# Residue replacements in a minibinder against an Actinoplanes protein

The target is the Immunity protein 63 domain-containing protein from Actinoplanes.

Target sequence: MFKRDAGPSALEREIRRLGALIGAEESDLVSFEHRDGGRPCVAVDEDGVYRWWVTERGRELEHRETRDRDEILYWSLAYTTWTMGGAWALRHPVAGEEQRVARWRKQFELLGVLNPDWPSRCRAELITKLSPAHLPEGGIPPADDRRD

Starting binder sequence: SEEEKEEIKEELIKVLKALKKAVKNGDEDAINKLIKKYKKLLKKIAKKKLYSASIFRYIEEIEDVLDKYQ

Predicted starting complex, target first:
């Protein structure tokens, strides 16, 4: 059994592969080295624990751990698609539409290219984080590309 | 550049702080001026591709303040 395929280079290769499928640039990806400045970092230790963390101005803002490869991939690509959606929304402003709505719509679209379950998961997590007072007037965009 | 990204981040922070104050005080003239400045910053970010996690995070915060004002 070759543990090298599950090691740091394997995680990095898979995240880069998934990013390429949606046209991500290097700066849209998580960092594979420790890096301050708000960009998430990812690593796997020798015990097979995946870590995802964010630091800014020398303080750790967030830290997540899992042994589930699908989890660390989801966290990583949710960040990538969030960044790409933000850039897309800035390039395609629509009068009367909030930036965050356009960003979420694009984020869910990109996530769906990678994994059909990821958009609805991301949307559900967003709903639990938002208070009713912070919901956009038209609601949060649908996560599924439904052809009704 | 990284220097330009830091400069934009500082400008966004200034807009965010001023906007929170203007909204609290109900100062509609200040709010309208800040929205205009904010939109110019967004155009500059898009034109120069000044993208970072921090910049997008401050954009989200500014949008949240604007939503509560509406």
């Amino acid at each position: 059994m070759f543990k090298r395929d599950a090691g740091p280079s394997a995680l990095e290769r898979e995240i880069r592969r998934l990013g390429a499928l949606i046209g991500a640039e290097e700066s849209d990806l998580v960092s594979f080295e420790h890096r301050d400045g708000g960009r998430p970092c990812v690593a796997v230790d020798e015990d097979g624990v995946y870590r995802w963390w964010v630091t800014e101005r020398g303080r750790e803002l967030e830290h997540r751990e899992t042994r589930d490869r699908d989890e660390i991939l989801y966290w990583s690509l949710a960040y990538t698609t969030w960044t790409m959606g933000g850039a897309w929304a800035l390039r395609h402003p629509v009068a009367g539409e909030e930036q965050r709505v356009a960003r979420w719509r694009k984020q869910f679209e990109l996530l769906g290219v990678l994994n059909p379950d990821w958009p609805s998961r991301c949307r559900a997590e967003l709903i639990t984080k938002l208070s009713p007072a912070h919901l956009p007037e038209g609601g949060i965009p649908p996560a599924d590309d439904r052809r009704d | 550049s990284e220097e330009e990204k830091e400069e934009i981040k500082e400008e966004l922070i200034k807009v965010l702080k001023a906007l929170k104050k203007a909204v609290k005080n109900g100062d509609e003239d200040a709010i309208n001026k800040l929205i205009k400045k904010y939109k110019k910053l967004l155009k500059k970010i898009a034109k120069k591709k000044l993208y970072s996690a921090s910049i997008f995070r401050y954009i989200e915060e500014i949008e949240d303040v604007l939503d509560k004002y509406q």

Every structure and every gain, loss or unchanged result described here is computed rather than measured.

## Y to F at position 51 and R to Y at position 57

Problem: What follows from these replacements in the binder's loop and helix 3?

Solution: Together they are predicted to be tolerated, and the starting design remains the incumbent, or best so far. F51 keeps the contacts with target A87 and L90 and adds R91. Y57 trades a salt bridge with target E56 for packing against E56 and L61, so gains may offset losses.

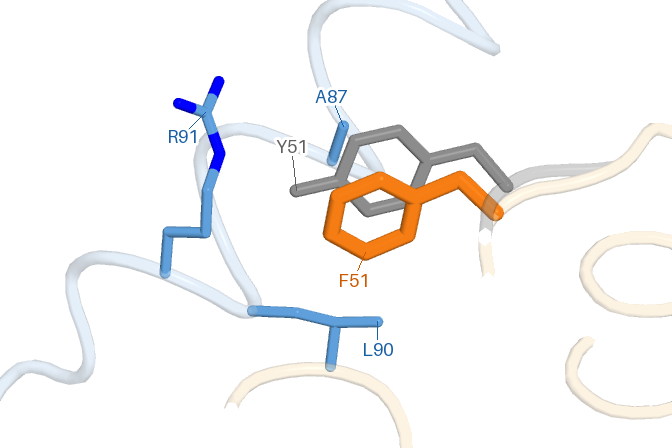
Y to F at position 51, with the old side chain gray, the new one orange, and target A87, L90 and R91 blue. Throughout, dashed lines are the polar contacts of just the one model drawn; the discussion ignores those that don't recur across predictions.

## E to R at position 60

Problem: How does a charge reversal in binder helix 3 fare?

Solution: Predicted affinity decreases. E60 forms a hydrogen bond with target W82 and a salt bridge with R103, whereas R60 only rests against W82. The positive target R103 probably needs an acidic partner.

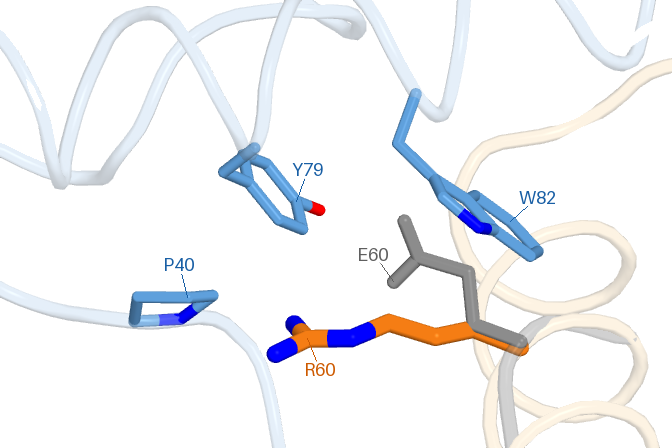
E to R at position 60 near target P40, Y79 and W82, with the old binder overlaid on the new pose.

## K to Q at position 49

Problem: What does removing this charge from the binder's loop do?

Solution: Predicted affinity is essentially unchanged, and the incumbent stays. Neither side chain makes steady contact with the target, which may explain the indifference.

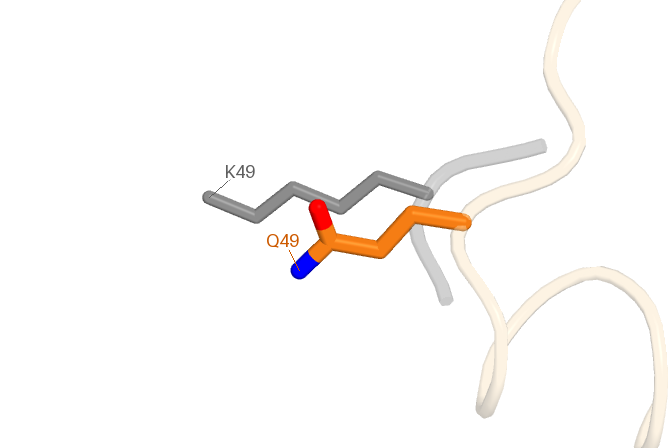
K to Q at position 49, with no target residue near enough to draw.

## I to Y at position 59

Problem: What is the effect of an aromatic ring here in helix 3?

Solution: It is predicted to be severely damaging. I59 only grazes target L90, and Y59 only grazes target Q99. Binder I45 loses its contact with L90, but that also happens in tolerated designs, so the contacts do not explain the drop.

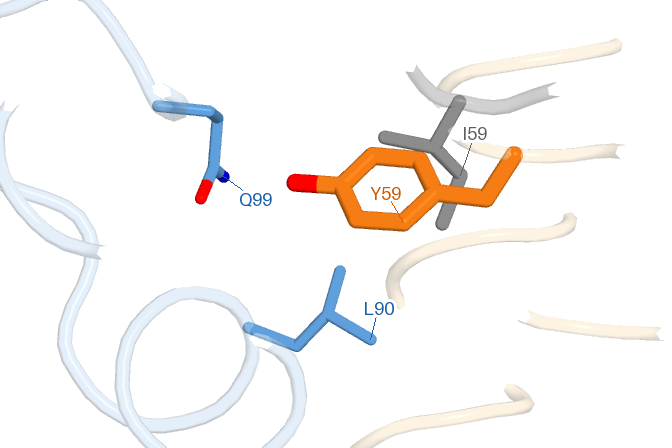
I to Y at position 59, beside target L90 and Q99.

## A to G at position 53

Problem: What happens when helix 3 loses this methyl group?

Solution: The replacement is expected to hurt. A53 nestles against target G38 and Y79, while G53 makes a backbone hydrogen bond to Y79 instead. Lost packing and glycine's flexibility may both contribute.

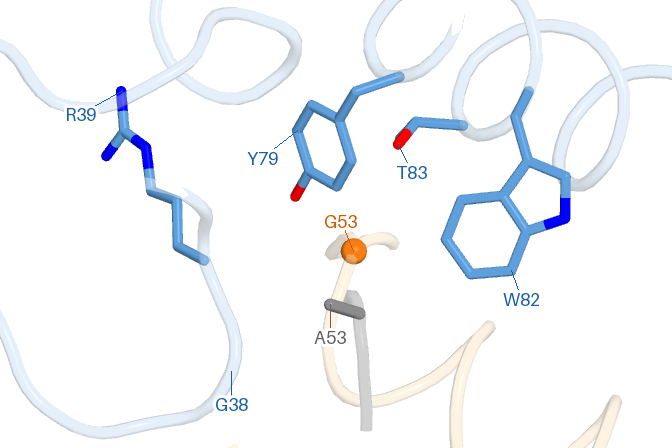
A to G at position 53, near target G38, R39 and Y79.

## F to K at position 56

Problem: How does lysine compare with phenylalanine in helix 3?

Solution: The design is inferior by the score. F56 lies across target W82, T83, G86, A87 and L90. K56 retains only W82 and sits near the like-charged target K129, and the binder shifts. This largely nonpolar patch appears ill suited to a charge.

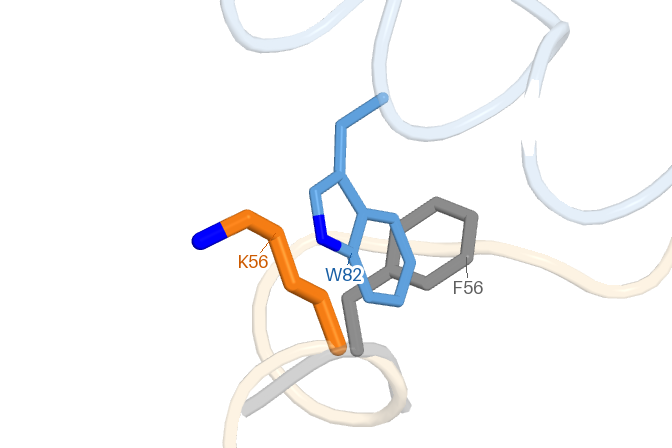
F to K at position 56 beside target W82, with the old binder overlaid on the new pose.

## F to L at position 56

Problem: What about leucine at the same position?

Solution: It is predicted to diminish binding. L56 reaches target W82, T83 and G86 but misses A87 and L90, and binder E60 loses its hold on W82. Hydrophobicity alone seems insufficient without phenylalanine's shape.

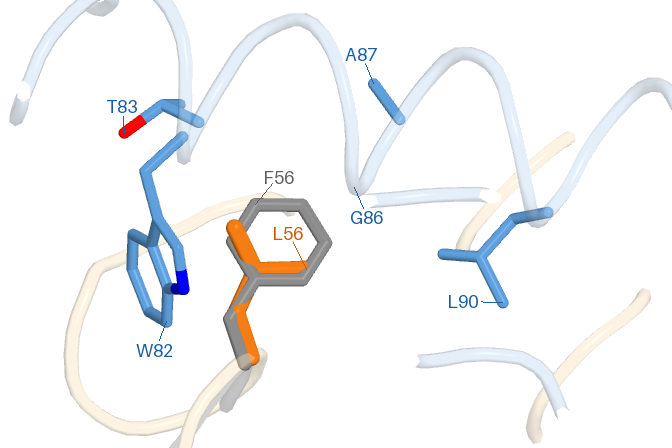
F to L at position 56, with target W82, T83, G86, A87 and L90.

## D to V at position 67

Problem: What does exchanging an acid for a nonpolar residue late in helix 3 do?

Solution: Predicted affinity increases, making this design the incumbent. D67 forms a salt bridge with target R100 but lies near the negative E98. V67 packs against target R100 and H134. Relief from repulsion, together with this packing, plausibly outweighs the lost bridge.

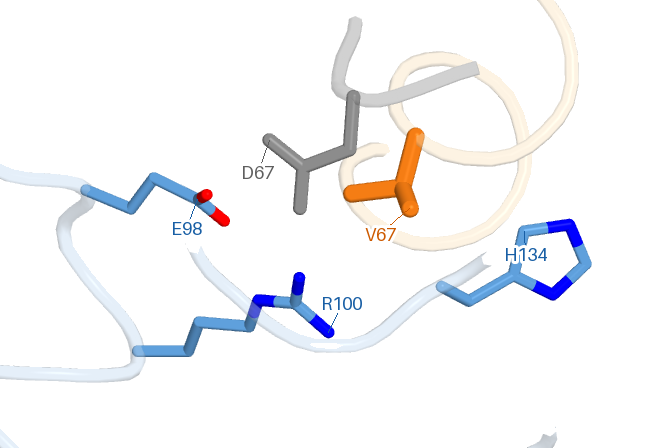
D to V at position 67, among target E98, R100 and H134.

## A to S at position 53

Problem: With V67 carried forward, what does a hydroxyl at binder position 53 do?

Solution: It is predicted to be damaging. S53 keeps alanine's contact with target Y79 but exchanges packing on G38 for hydrogen bonds to the G38 and R39 backbone. Taken with the glycine result, this suggests a preference for a small nonpolar side chain.

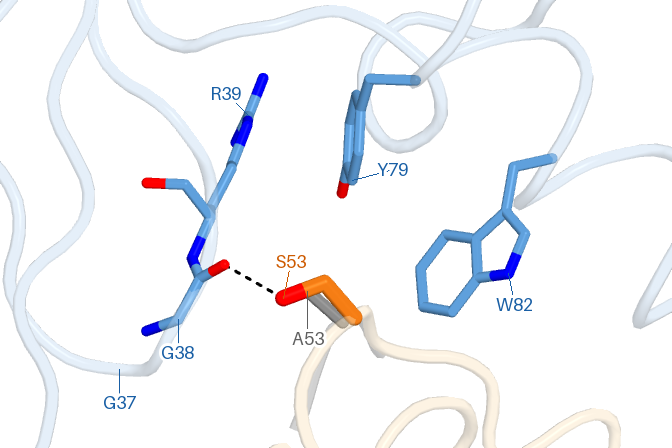
A to S at position 53, near target G38, R39 and Y79.

## E to W at position 60

Problem: How does tryptophan perform in place of this helix 3 glutamate?

Solution: Predicted affinity decreases sharply. W60 leans on target R103 and W104 but gives up the salt bridge to R103 and the hydrogen bond to W82. Binder V67 also loses its contacts. Bulk apparently cannot substitute for the acid's polar bonds.

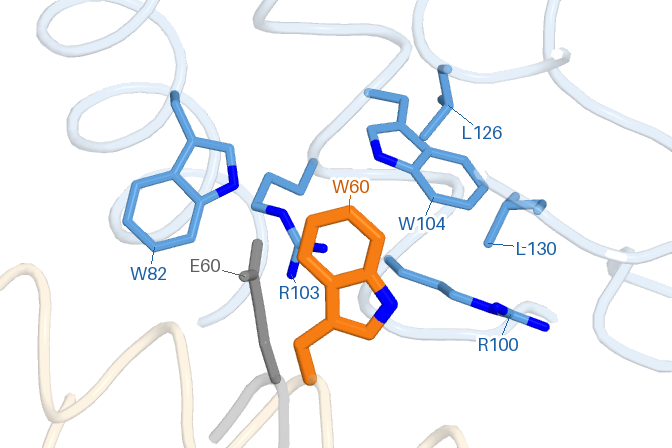
E to W at position 60, near target W82, R103 and W104.

## E to D at position 10 and Y to L at position 58

Problem: What results from shortening an acid in helix 1 while removing a ring from helix 3?

Solution: The pair is predicted to be advantageous, and both join V67 in the incumbent. Position 10 has no steady target contact before or after. Y58 brushes target E56 and R57, while L58 makes no lasting contact. Binder K9 gains a salt bridge with target E56, and binder A53 loses touch with G38. The benefit may be indirect, and neither replacement can be credited alone.

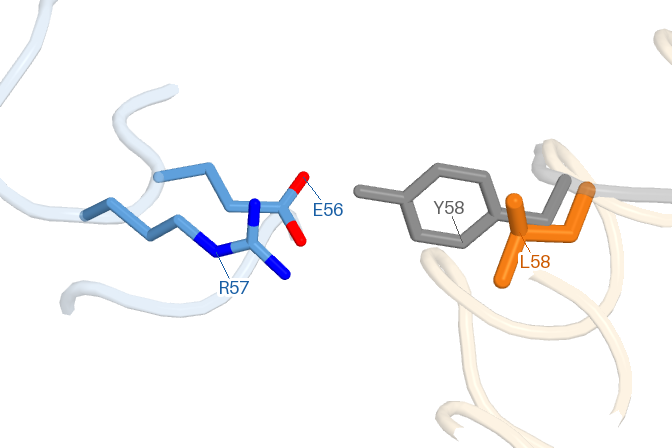
Y to L at position 58, beside target E56 and R57.

## A to L at position 46 and Y to K at position 51

Problem: How do a larger helix 2 residue and a charged loop residue fare together?

Solution: The design is far inferior by the score. L46 keeps alanine's contact with target L90 and adds R91. K51 leaves target A87 and L90 for T83 and salt bridges with E25 and D28. Binder I45 and F56 also lose some packing. Disrupted nonpolar contacts may outweigh the new bridges, though the replacements' effects cannot be separated.

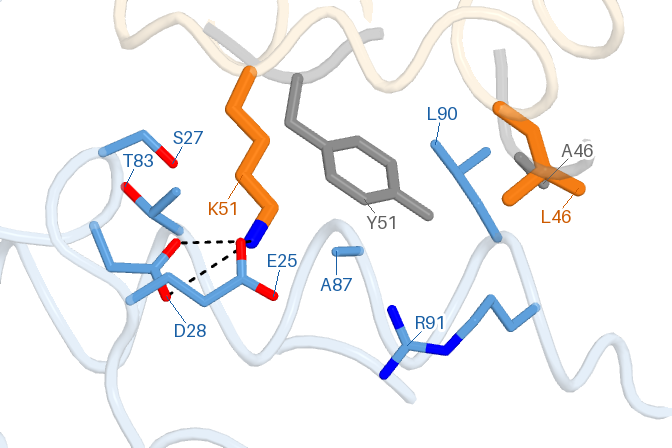
A to L at position 46 and Y to K at position 51, with target E25, D28, A87, L90 and R91.

## E to P at position 60

Problem: What does proline do at this helix 3 position?

Solution: It is expected to hurt greatly. P60 scarcely reaches target R103, glutamate's bonds to W82 and R103 vanish, and binder V67 loses its packing. Proline may distort the helix as well as removing the acid.

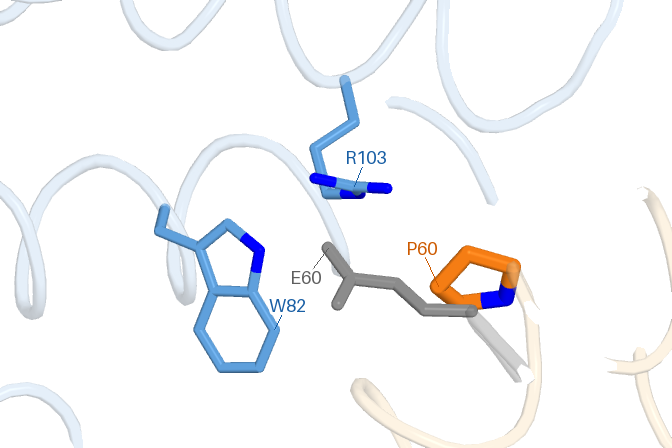
E to P at position 60, beside target W82 and R103.

## D to F at position 64

Problem: What happens when this helix 3 aspartate becomes aromatic?

Solution: The replacement is predicted to boost binding and enters the incumbent. D64 has no steady target partner, whereas F64 packs against target L126, K129 and L130. The ring probably exploits a nonpolar surface formed by the leucines and lysine's hydrocarbon stem.

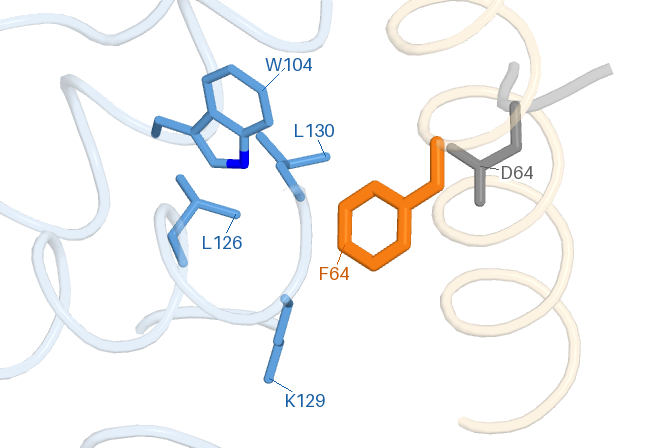
D to F at position 64, with target W104, L126, K129 and L130.

## K to N at position 49 and A to K at position 53

Problem: What follows when the binder's loop loses a lysine and helix 3 gains one?

Solution: Predicted affinity decreases steeply. In the incumbent, K49 lies near the like-charged target R91, and A53 touches target Y79. The new binder cannot be placed reliably, so its contacts are unknown. Crowding at position 53 would fit the earlier results, but neither replacement is tested alone.

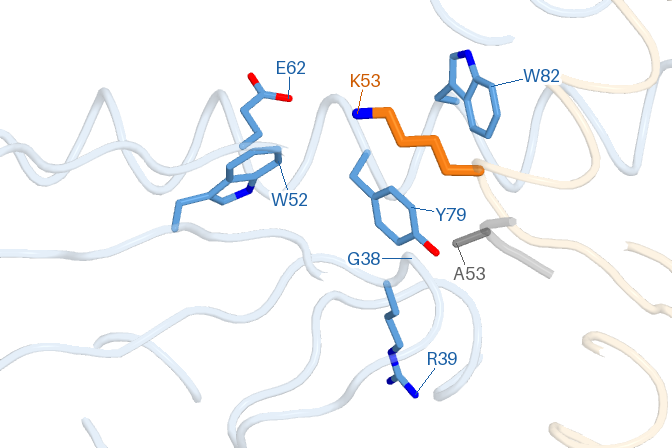
A to K at position 53, near target G38, R39, Y79 and W82.

## F to Y at position 56

Problem: What is the effect of adding a hydroxyl to this helix 3 ring?

Solution: It is predicted to be strongly damaging. Y56 keeps the contacts with target W82, T83, G86 and A87 and adds a hydrogen bond to the A87 backbone, so its own contacts do not explain the drop. Binder K39 and E63 lose bonds to target E98 and Q99, respectively. The hydroxyl may be costly to bury.

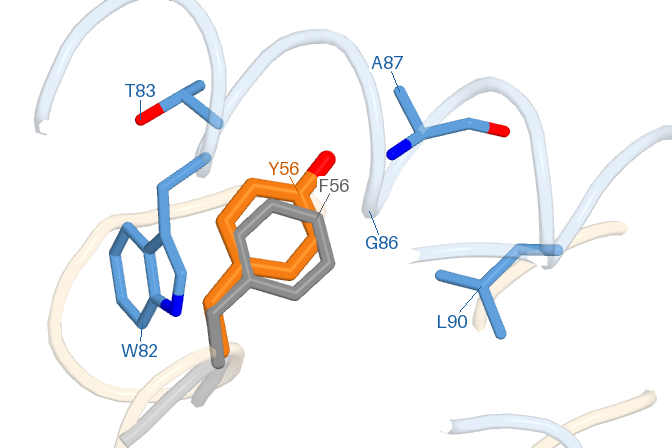
F to Y at position 56, with target W82, T83, G86, A87 and L90.

## E to G at position 63 and K to R at position 68

Problem: How do these helix 3 replacements fare together?

Solution: The design is inferior by the score. G63 forfeits a hydrogen bond to target Q99 and a salt bridge with R100. R68 rests on target H134, whereas K68 only skims K129, L130 and A133. Binder E60 and F64 also lose some contact. Lost bonds and a more flexible helix are plausible causes, but neither replacement is isolated.

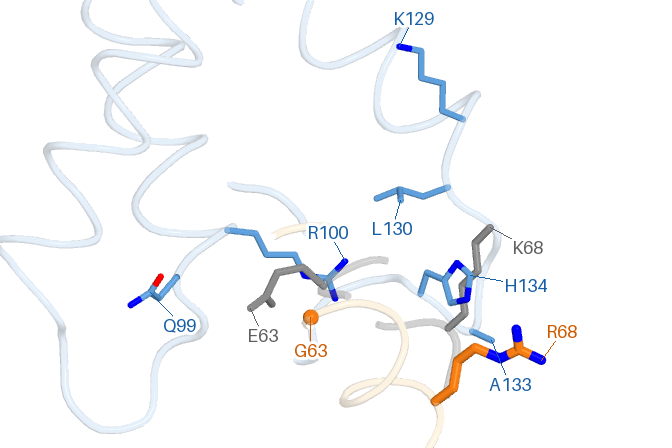
E to G at position 63 and K to R at position 68, near target Q99, R100 and H134.

## The final design

The best design carries E to D at position 10, Y to L at position 58, D to F at position 64 and D to V at position 67. It is far superior to the start by the score, and its interface is predicted with confidence.

Final sequence: SEEEKEEIKDELIKVLKALKKAVKNGDEDAINKLIKKYKKLLKKIAKKKLYSASIFRLIEEIEFVLVKYQ

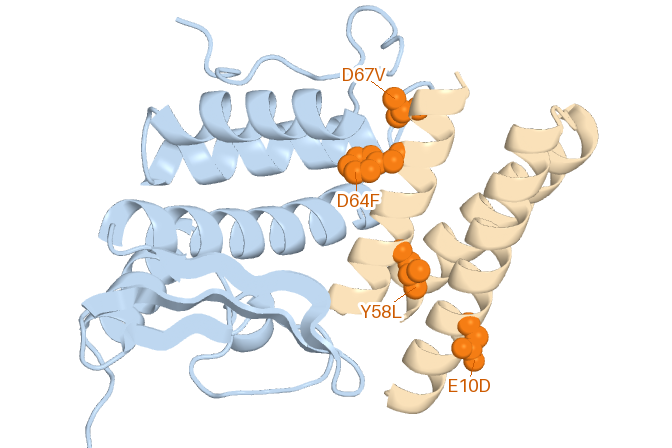
The final complex, with the target pale blue, the binder pale orange and the replaced side chains as orange spheres.

## What this target wants

The predictions favor an interface carried mainly by binder helix 3. They favor a small nonpolar alanine at 53 against target Y79, phenylalanine at 56 across target W82, T83, G86 and A87, and glutamate at 60 bonded to target W82 and R103. Farther along, they favor nonpolar residues over aspartate: F64 against target L126, K129 and L130, and V67 against target R100 and L130. Keeping binder A46, Y51 and E63, and adopting D10 and L58, has support only from paired replacements.

The predictions argue against glycine or serine at 53, lysine, leucine or tyrosine at 56, tyrosine at 59, and losing the acid at 60. Extra hydrogen bonds or salt bridges do not by themselves raise predicted affinity, particularly when they displace nonpolar packing.